# Designing an antibody against fatty acid-binding protein 5

Fatty acid-binding protein 5 is a small protein that carries lipids inside cells. The site in question spans a helical region and its neighbouring loops and strands.

Target sequence: MASLKDLEGKWRLMESHGFEEYMKELGVGLALRKMAAMAKPDCIITCDGNNITVKTESTVKTTVFSCNLGEKFDETTADGRKTETVCTFQDGALVQHQQWDGKESTITRKLKDGKMIVECVMNNATCTRVYEKVQ

The binder is an antibody Fv, with its VH and VL chains each numbered sequentially.

Starting design: VH: QVQLQQSGAEVMKPGASVKISCKGTGYTFTDSFMEWVKQRPGHGLERIGEIDPEDGSTNYNEKFRGKATFTADKSSKTAYMQLSSLTSEDSAVYYCARMDKLKLYHEYWGQGTSVTVSS VL: DVLMTQTPLSLPVSLGDQASISCRSSQSYDPELEKMFFEWYLQKPGQSPKLLIYKASNRLSGVPDRFSGSGSGTDFTLKISRVEAEDLGVYYCFQDLMVNTTFGGGTKLEIK

Modelled complex:
Amino acid sequence: MASLKDLEGKWRLMESHGFEEYMKELGVGLALRKMAAMAKPDCIITCDGNNITVKTESTVKTTVFSCNLGEKFDETTADGRKTETVCTFQDGALVQHQQWDGKESTITRKLKDGKMIVECVMNNATCTRVYEKVQ
Amino acid sequence: QVQLQQSGAEVMKPGASVKISCKGTGYTFTDSFMEWVKQRPGHGLERIGEIDPEDGSTNYNEKFRGKATFTADKSSKTAYMQLSSLTSEDSAVYYCARMDKLKLYHEYWGQGTSVTVSS
Amino acid sequence: DVLMTQTPLSLPVSLGDQASISCRSSQSYDPELEKMFFEWYLQKPGQSPKLLIYKASNRLSGVPDRFSGSGSGTDFTLKISRVEAEDLGVYYCFQDLMVNTTFGGGTKLEIK
């Protein structure tokens, strides 16, 4: 069973499926959605006990959040939403649950075959993004 | 010279559907997004949503989800908006507006299409 | 959802006056994206809206230099240094980031 520590490191986006559909469900405007779909971000995860920091870097935008597992915090997402977010670690996956304006979205990060599989879900839209470790 | 030519005025009964067209000339039709905007008499502008004519992808303001449906026909270089289940609240002038995918602003607007829903 | 609020709703002026119109968003996003997709429009009676300012501060070709746009974050301003008769009408702001955001409520620039 993978641990939270196994997600630590620098990861580079290699594959993306369903990201435009996910952003559409979030209400992202068409122009910004098309721009974001072309980005190939790096994701940097650091862990210190139950504290995690997730940084996403691209040529377009950099975002960062830090939190303690199980504790709610205020997050500003890459697309500009201000959410109440809680992160947990469940069944080998880092689960990030966001709530805003009566809506919700869940992002999971799980190690599989040496790759980080990120699944984004809102309503019926599901996105899968595959990251590889940067050497 | 970029031009957006919209279809003519429509007088409709409650419960009907109407389809408004917006033909784009003077540019490559698929190099732009098309925005749709509503203006009721005596009111401001309301954004309905947008379409990418290249792949047919759409985005709708939640107020208009289920009310408005966008399509685009590349061969005729025409964008369409259908309004369903018309009520008096749908009586308005409707505009299309073109956003160039590189410039990212709405420089060109259609002349507007008046829809009147009368009982 | 992000609401665009314009003030004032009505702006009576004499020709030659300076005019200033404010547009405020209810939430802050990314400052650079907020500017990039921020637009000002003028609509005269019986006409389609006409773009004046794009990317918060850039005048569209053909727009007189008496128009200037500024702002960042949640607060944007359109200024007209010397109002002329052709400037009368309703001004709207718009920020094309999220599909549920719509135009500001409008500011009517009119003669006293």
């Amino acid at each position: 069973m993978a641990s939270l520590k196994d997600l630590e490191g620098k990861w580079r986006l290699m594959e993306s499926h369903g990201f435009e559909e996910y952003m559409k469900e979030l209400g992202v405007g068409l122009a910004l959605r098309k721009m974001a779909a072309m980005a190939k971000p790096d994701c940097i995860i650091t862990c210190d006990g139950n504290n995690i920091t997730v940084k996403t870097e691209s040529t377009v935008k950099t975002t960062v959040f830090s939190c303690n597992l199980g504790e709610k915090f205020d997050e500003t997402t890459a697309d500009g939403r201000k959410t109440e977010t809680v992160c947990t670690f469940q069944d080998g996956a880092l689960v990030q649950h966001q709530q805003w304006d009566g809506k919700e979205s869940t992002i999971t990060r799980k190690l599989k075959d040496g790759k980080m599989i990120v699944e984004c879900v809102m309503n019926n839209a599901t996105c899968t993004r595959v990251y590889e470790k940067v050497q | 010279q970029v031009q957006l030519q919209q279809s003519g005025a429509e007088v409709m009964k409650p419960g009907a559907s109407v389809k408004i067209s917006c033909k784009g000339t003077g540019y490559t039709f698929t190099d732009s997004f098309m925005e749709w905007v509503k203006q009721r008499p005596g009111h401001g502008l309301e954004r309905i949503g947008e379409i990418d004519p290249e792949d047919g992808s759409t985005n709708y303001n939640e107020k208009f989800r289920g009310k408005a449906t966008f399509t685009a026909d590349k061969s005729s270089k025409t964008a369409y908006m259908q309004l369903s289940s018309l009520t008096s609240e749908d009586s308005a002038v409707y505009y299309c507006a073109r956003m160039d995918k590189l410039k990212l602003y709405h420089e060109y607007w259609g002349q507007g299409t008046s829809v009147t829903v009368s009982s | 959802d992000v609401l665009m609020t314009q003030t004032p709703l009505s702006l009576p002026v004499s020709l030659g006056d300076q005019a200033s119109i404010s547009c405020r968003s209810s939430q802050s996003y990314d400052p650079e994206l907020e500017k990039m997709f921020f637009e000002w429009y003028l609509q005269k009676p019986g006409q389609s809206p006409k773009l004046l300012i794009y990317k918060a501060s850039n005048r569209l070709s053909g727009v007189p230099d008496r128009f200037s746009g500024s702002g960042s974050g949640t607060d944007f301003t359109l200024k007209i240094s010397r109002v002329e008769a052709e400037d009368l009408g309703v001004y709207y702001c718009f920020q094309d980031l999220m599909v549920n955001t719509t135009f500001g409520g409008g500011t009517k620039l009119e003669i006293k």

All structures and binding effects described here are computed, not measured.

## VH aspartate 52 to asparagine

Problem: What happens when this CDR-H2 acid becomes an amide?

Solution: The change is predicted to be severely damaging. Aspartate forms a salt bridge with target Lys34, whereas the asparagine candidate cannot be placed reliably on the target. The side chains are similar in shape, so the charge probably matters.

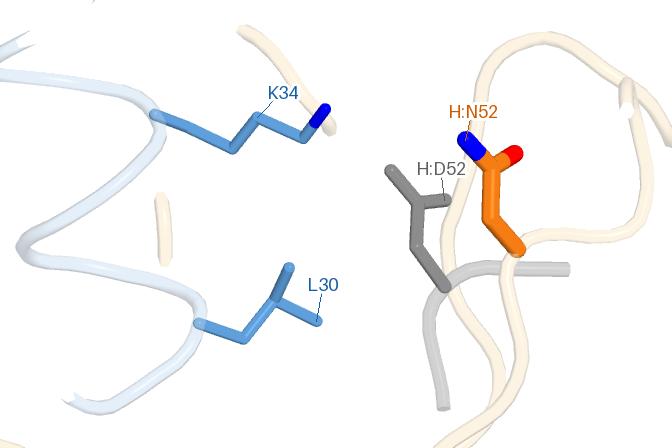
VH aspartate 52 (gray) to asparagine (orange), with target Leu30 and Lys34 (blue). In every panel, a dashed line is a polar contact in that particular model; the text counts only contacts that most of the models share.

## VH serine 57 to arginine

Problem: How does a long, positive side chain fare further along CDR-H2?

Solution: It is expected to reduce affinity sharply. Serine hydrogen-bonds to target Lys34, but no dependable binding arrangement emerges with arginine, which may crowd and repel that lysine.

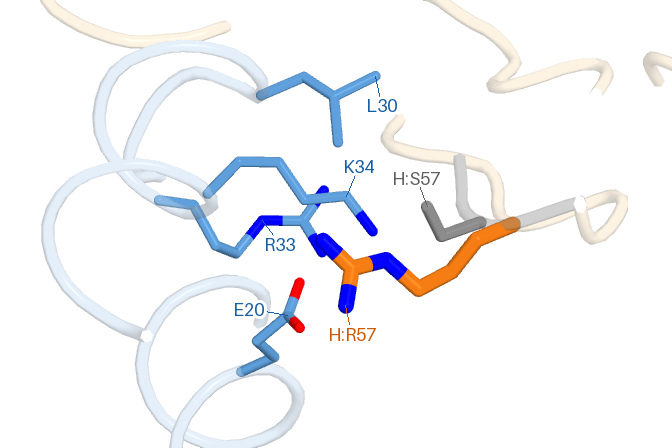
VH serine 57 to arginine, overlaid on the earlier pose, with target Glu20, Leu30, Arg33 and Lys34.

## VL valine 99 to threonine

Problem: What does swapping a methyl for a hydroxyl do in CDR-L3?

Solution: The modelled interaction gets stronger. Threonine keeps valine's packing and backbone hydrogen bond with target Gly27, and adds a side-chain bond to that glycine's backbone. This plausibly explains the gain, though contacts elsewhere also shift. The change is carried forward.

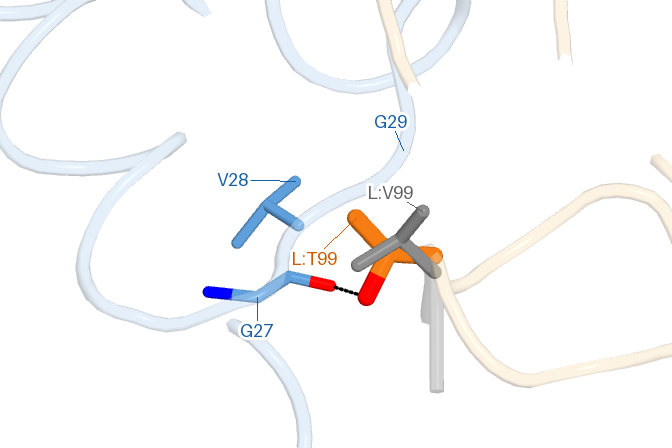
VL valine 99 to threonine, with target Gly27, Val28 and Gly29.

## VL phenylalanine 37 to asparagine

Problem: What if this CDR-L1 ring becomes a small, polar group?

Solution: The candidate is less likely to bind, by the model. Phenylalanine rests against target Ala31, Leu32 and Met35, while asparagine only grazes Leu32, probably leaving this greasy patch poorly covered.

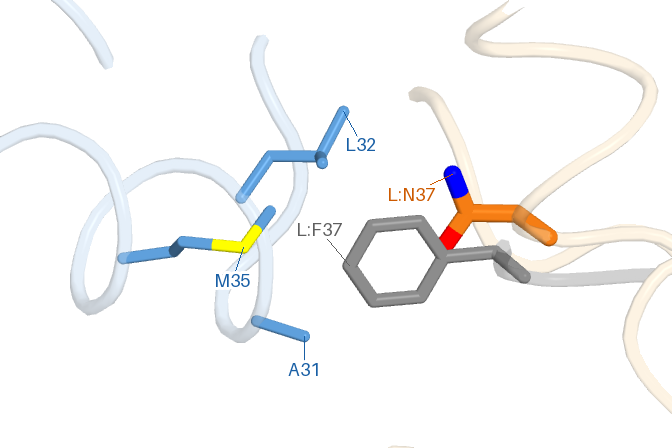
VL phenylalanine 37 to asparagine, with target Ala31, Leu32 and Met35.

## VL leucine 97 to isoleucine

Problem: Does moving a side-chain branch matter here in CDR-L3?

Solution: The change is predicted to be neutral. Both residues hydrogen-bond to target Gly29 backbone to backbone, a link that does not directly involve the side chain. Leucine stays.

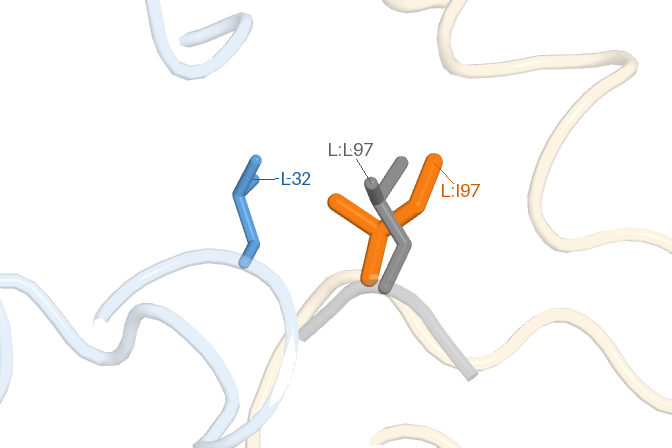
VL leucine 97 to isoleucine, with target Leu32.

## VL phenylalanine 37 to tyrosine

Problem: What if the ring gains a hydroxyl?

Solution: This is predicted to be deleterious. Tyrosine touches target Ala31 but loses Leu32 and Met35, and VH Met99 loses its contact with Ala31. The polar tip may suit this nonpolar surface poorly.

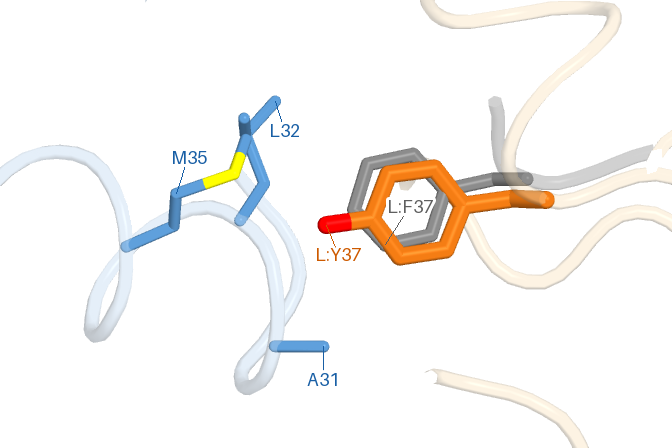
VL phenylalanine 37 to tyrosine, with target Ala31, Leu32 and Met35.

## VL phenylalanine 37 to isoleucine

Problem: How does a branched hydrocarbon compare with the ring?

Solution: The modelled interaction gets much weaker. Isoleucine still reaches target Ala31 and Met35, but the antibody shifts. Although new contacts form, VH Asp52 loses its salt bridge to target Lys34. Shape appears to matter as well as greasiness.

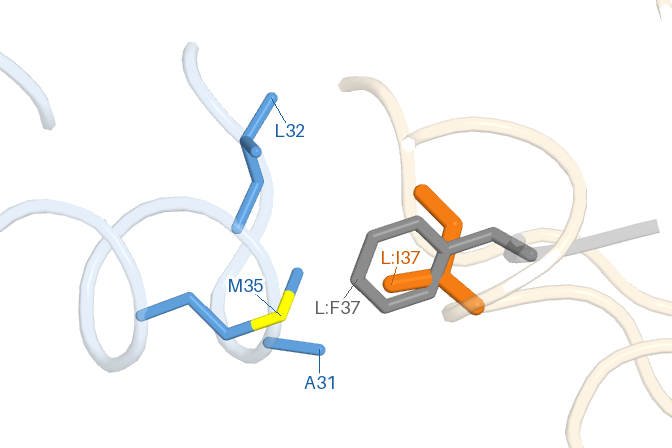
VL phenylalanine 37 to isoleucine, with target Ala31, Leu32 and Met35.

## VH glutamate 50 to isoleucine and VL phenylalanine 37 to tyrosine

Problem: What happens when tyrosine is paired with a nonpolar residue in CDR-H2?

Solution: The pair is expected to reduce affinity. Isoleucine lies against target Leu30 but cannot make glutamate's hydrogen bond to its backbone. Tyrosine now touches target Leu32 and Met35 but misses Ala31. Since tyrosine alone is already unfavorable, isoleucine's share is unclear.

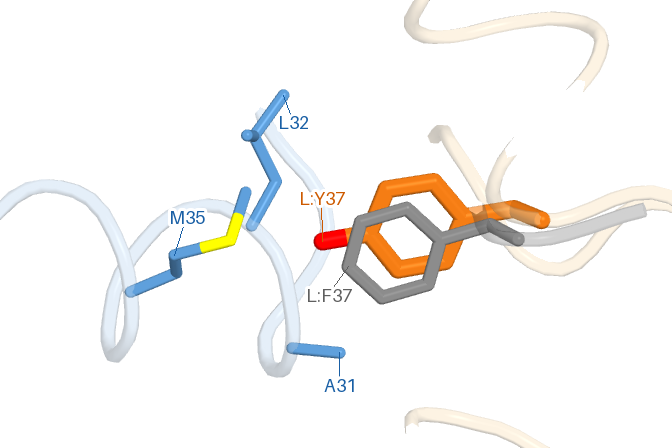
VL phenylalanine 37 to tyrosine, with target Ala31, Leu32 and Met35.

## VL lysine 35 to glutamine and threonine 99 to valine

Problem: What comes of removing a CDR-L1 charge while restoring valine?

Solution: The combination is predicted to be damaging. Neither lysine nor glutamine consistently touches the target, while valine gives up the side-chain hydrogen bond to target Gly27. That loss is the likelier cause, given the earlier comparison at VL 99.

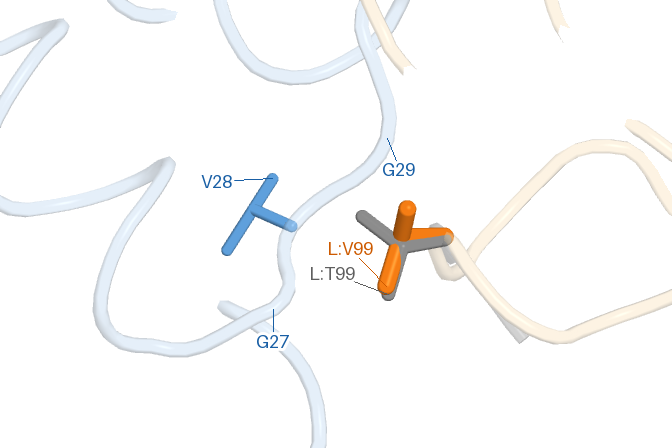
VL threonine 99 to valine, with target Gly27, Val28 and Gly29.

## VH phenylalanine 33 to isoleucine

Problem: What does replacing this CDR-H1 ring do?

Solution: The change is predicted to be tolerated, with no clear gain. Isoleucine keeps the contact with target Leu30 but loses Ala31 and Lys34. VH Leu104 newly meets target Met35, perhaps compensating. Phenylalanine stays.

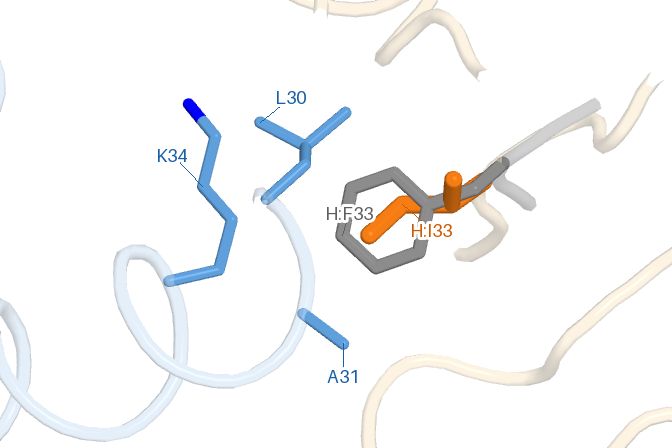
VH phenylalanine 33 to isoleucine, with target Leu30, Ala31 and Lys34.

## VH glutamate 50 to histidine

Problem: How does a polar ring fare in place of this acid?

Solution: The candidate is far less likely to bind, by the model. Glutamate nestles against target Leu30 and hydrogen-bonds to its backbone. Histidine may fit badly there, but it yields no trustworthy complex in which to check.

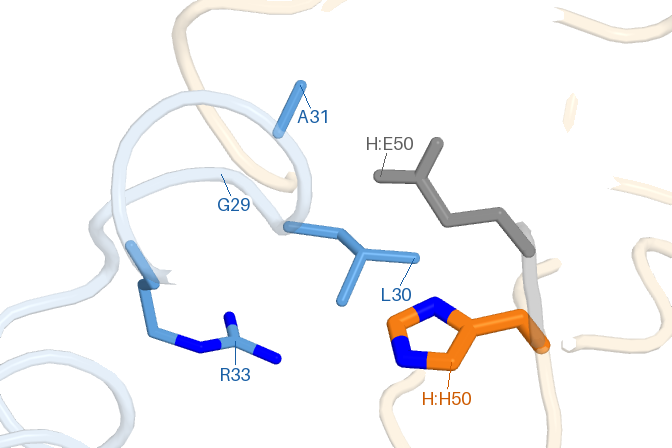
VH glutamate 50 to histidine, with target Gly29, Leu30, Ala31 and Arg33.

## VL leucine 97 to valine

Problem: What if this side chain gets shorter?

Solution: Shortening is predicted to be deleterious. The backbone bond to target Gly29 survives, but VH Met99 parts from target Ala31, and VL Phe37 from target Leu32. Since isoleucine is tolerated, bulk here may support the surrounding packing.

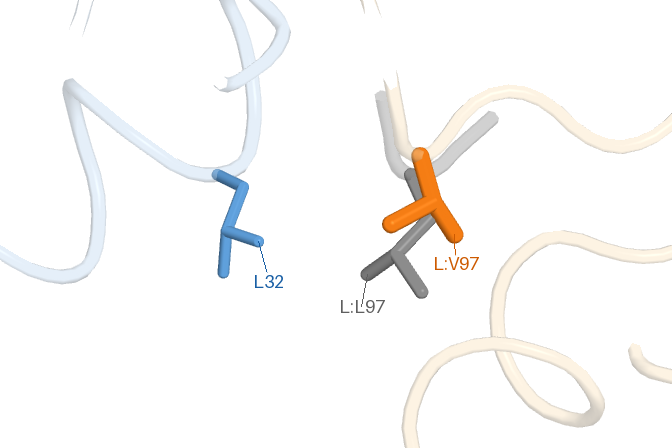
VL leucine 97 to valine, with target Leu32.

## VH serine 57 to aspartate and VL aspartate 96 to glycine

Problem: What if CDR-H2 gains an acid while CDR-L3 loses one?

Solution: The pair is expected to enhance affinity. Where serine hydrogen-bonds to target Lys34, aspartate forms salt bridges with Lys24, Arg33 and Lys34, despite the target's negative Glu20 nearby. VL 96 has no lasting target contact before or after. Charge matching would also explain arginine's result at VH 57, but neither of these changes is tested alone. Both join the best design so far.

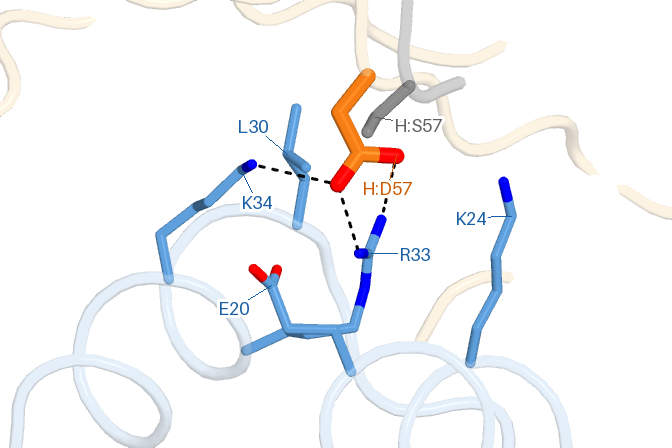
VH serine 57 to aspartate, with target Glu20, Lys24, Leu30, Arg33 and Lys34.

## VL aspartate 30 to serine

Problem: What happens when this CDR-L1 acid becomes a small alcohol?

Solution: The modelled interaction gets weaker. Serine keeps the backbone bond to target Gly80 but loses the salt bridge to Lys61 and the packing against Thr76 and Gly80. Aspartate's charge and reach probably both help.

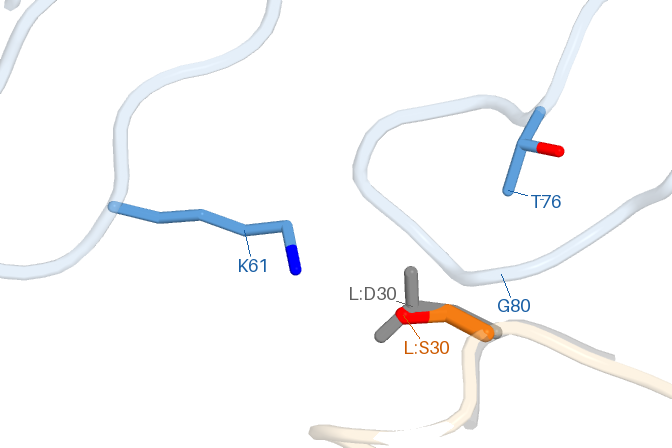
VL aspartate 30 to serine, with target Lys61, Thr76 and Gly80.

## VL methionine 98 to arginine

Problem: How does a positive charge fare in CDR-L3?

Solution: It is predicted to be advantageous. Methionine simply leans on target Gly27 and Val28. Arginine hydrogen-bonds to the backbone of target Leu26 and Gly27 and forms a salt bridge with Asp79, apparently outweighing any repulsion from target Arg81. The change is carried forward.

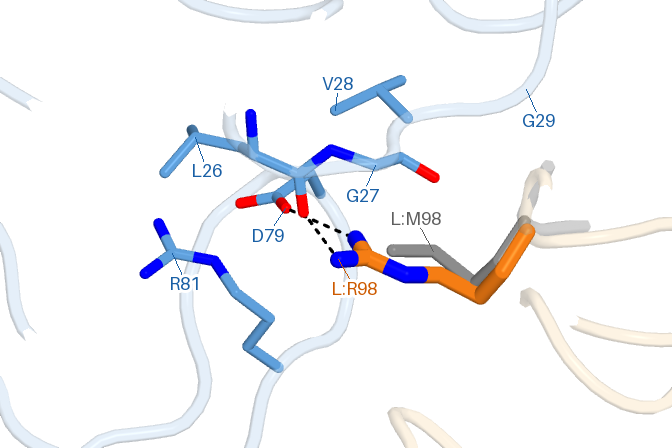
VL methionine 98 to arginine, with target Leu26, Gly27, Val28, Asp79 and Arg81.

## VL leucine 33 to isoleucine

Problem: Does moving a side-chain branch matter here in CDR-L1?

Solution: The change is expected to reduce affinity greatly. Leucine touches target Leu32, Lys61 and Asp79, while isoleucine retains only Asp79. VL Ser28 and Glu32 also lose their links to target Lys82 and Lys61, respectively. Branching nearer the backbone may unsettle the loop.

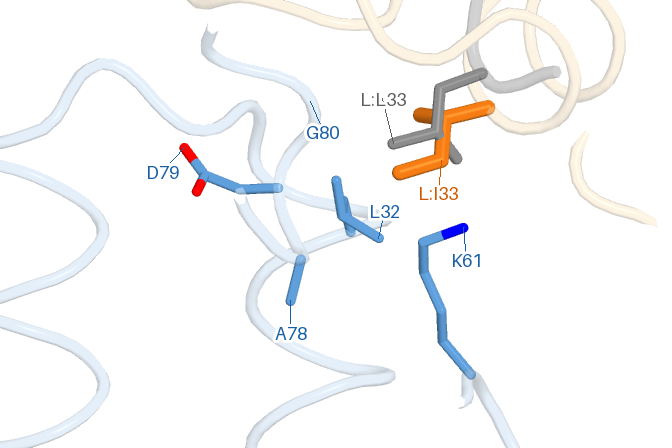
VL leucine 33 to isoleucine, with target Leu32, Lys61 and Asp79.

## The final design

The best design overall carries VH Asp57 with VL Gly96, Arg98 and Thr99. It is predicted to bind far better than the starting design, and its interface is modelled with confidence.

Final sequence: VH: QVQLQQSGAEVMKPGASVKISCKGTGYTFTDSFMEWVKQRPGHGLERIGEIDPEDGDTNYNEKFRGKATFTADKSSKTAYMQLSSLTSEDSAVYYCARMDKLKLYHEYWGQGTSVTVSS VL: DVLMTQTPLSLPVSLGDQASISCRSSQSYDPELEKMFFEWYLQKPGQSPKLLIYKASNRLSGVPDRFSGSGSGTDFTLKISRVEAEDLGVYYCFQGLRTNTTFGGGTKLEIK

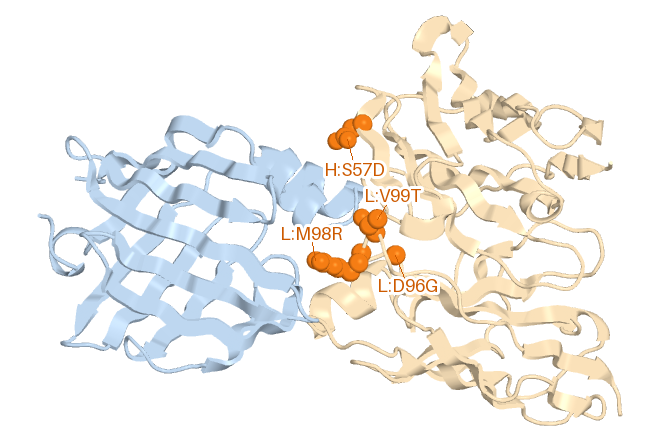
The final complex, with the target pale blue, the binder pale orange and changed side chains as orange spheres.

## What this target wants from a binder

The predictions favor acids facing the target's basic residues: VH Asp52, Asp55 and Asp57 around target Lys34, and VL Asp30 beside target Lys61. They also favor side chains that hydrogen-bond to the target's backbone, namely VH Glu50, VL Thr99 and VL Arg98, the last of which also pairs with target Asp79.

Around target Ala31 and Leu32, they favor nonpolar residues of a particular shape: phenylalanine at VL 37, leucine at VL 33, and leucine or isoleucine at VL 97. VH 33 accepts either phenylalanine or isoleucine.

They argue against neutralizing VH Asp52 or VL Asp30, placing arginine at VH 57 or histidine at VH 50, shortening VL Leu97, and reshaping VL Leu33 or Phe37.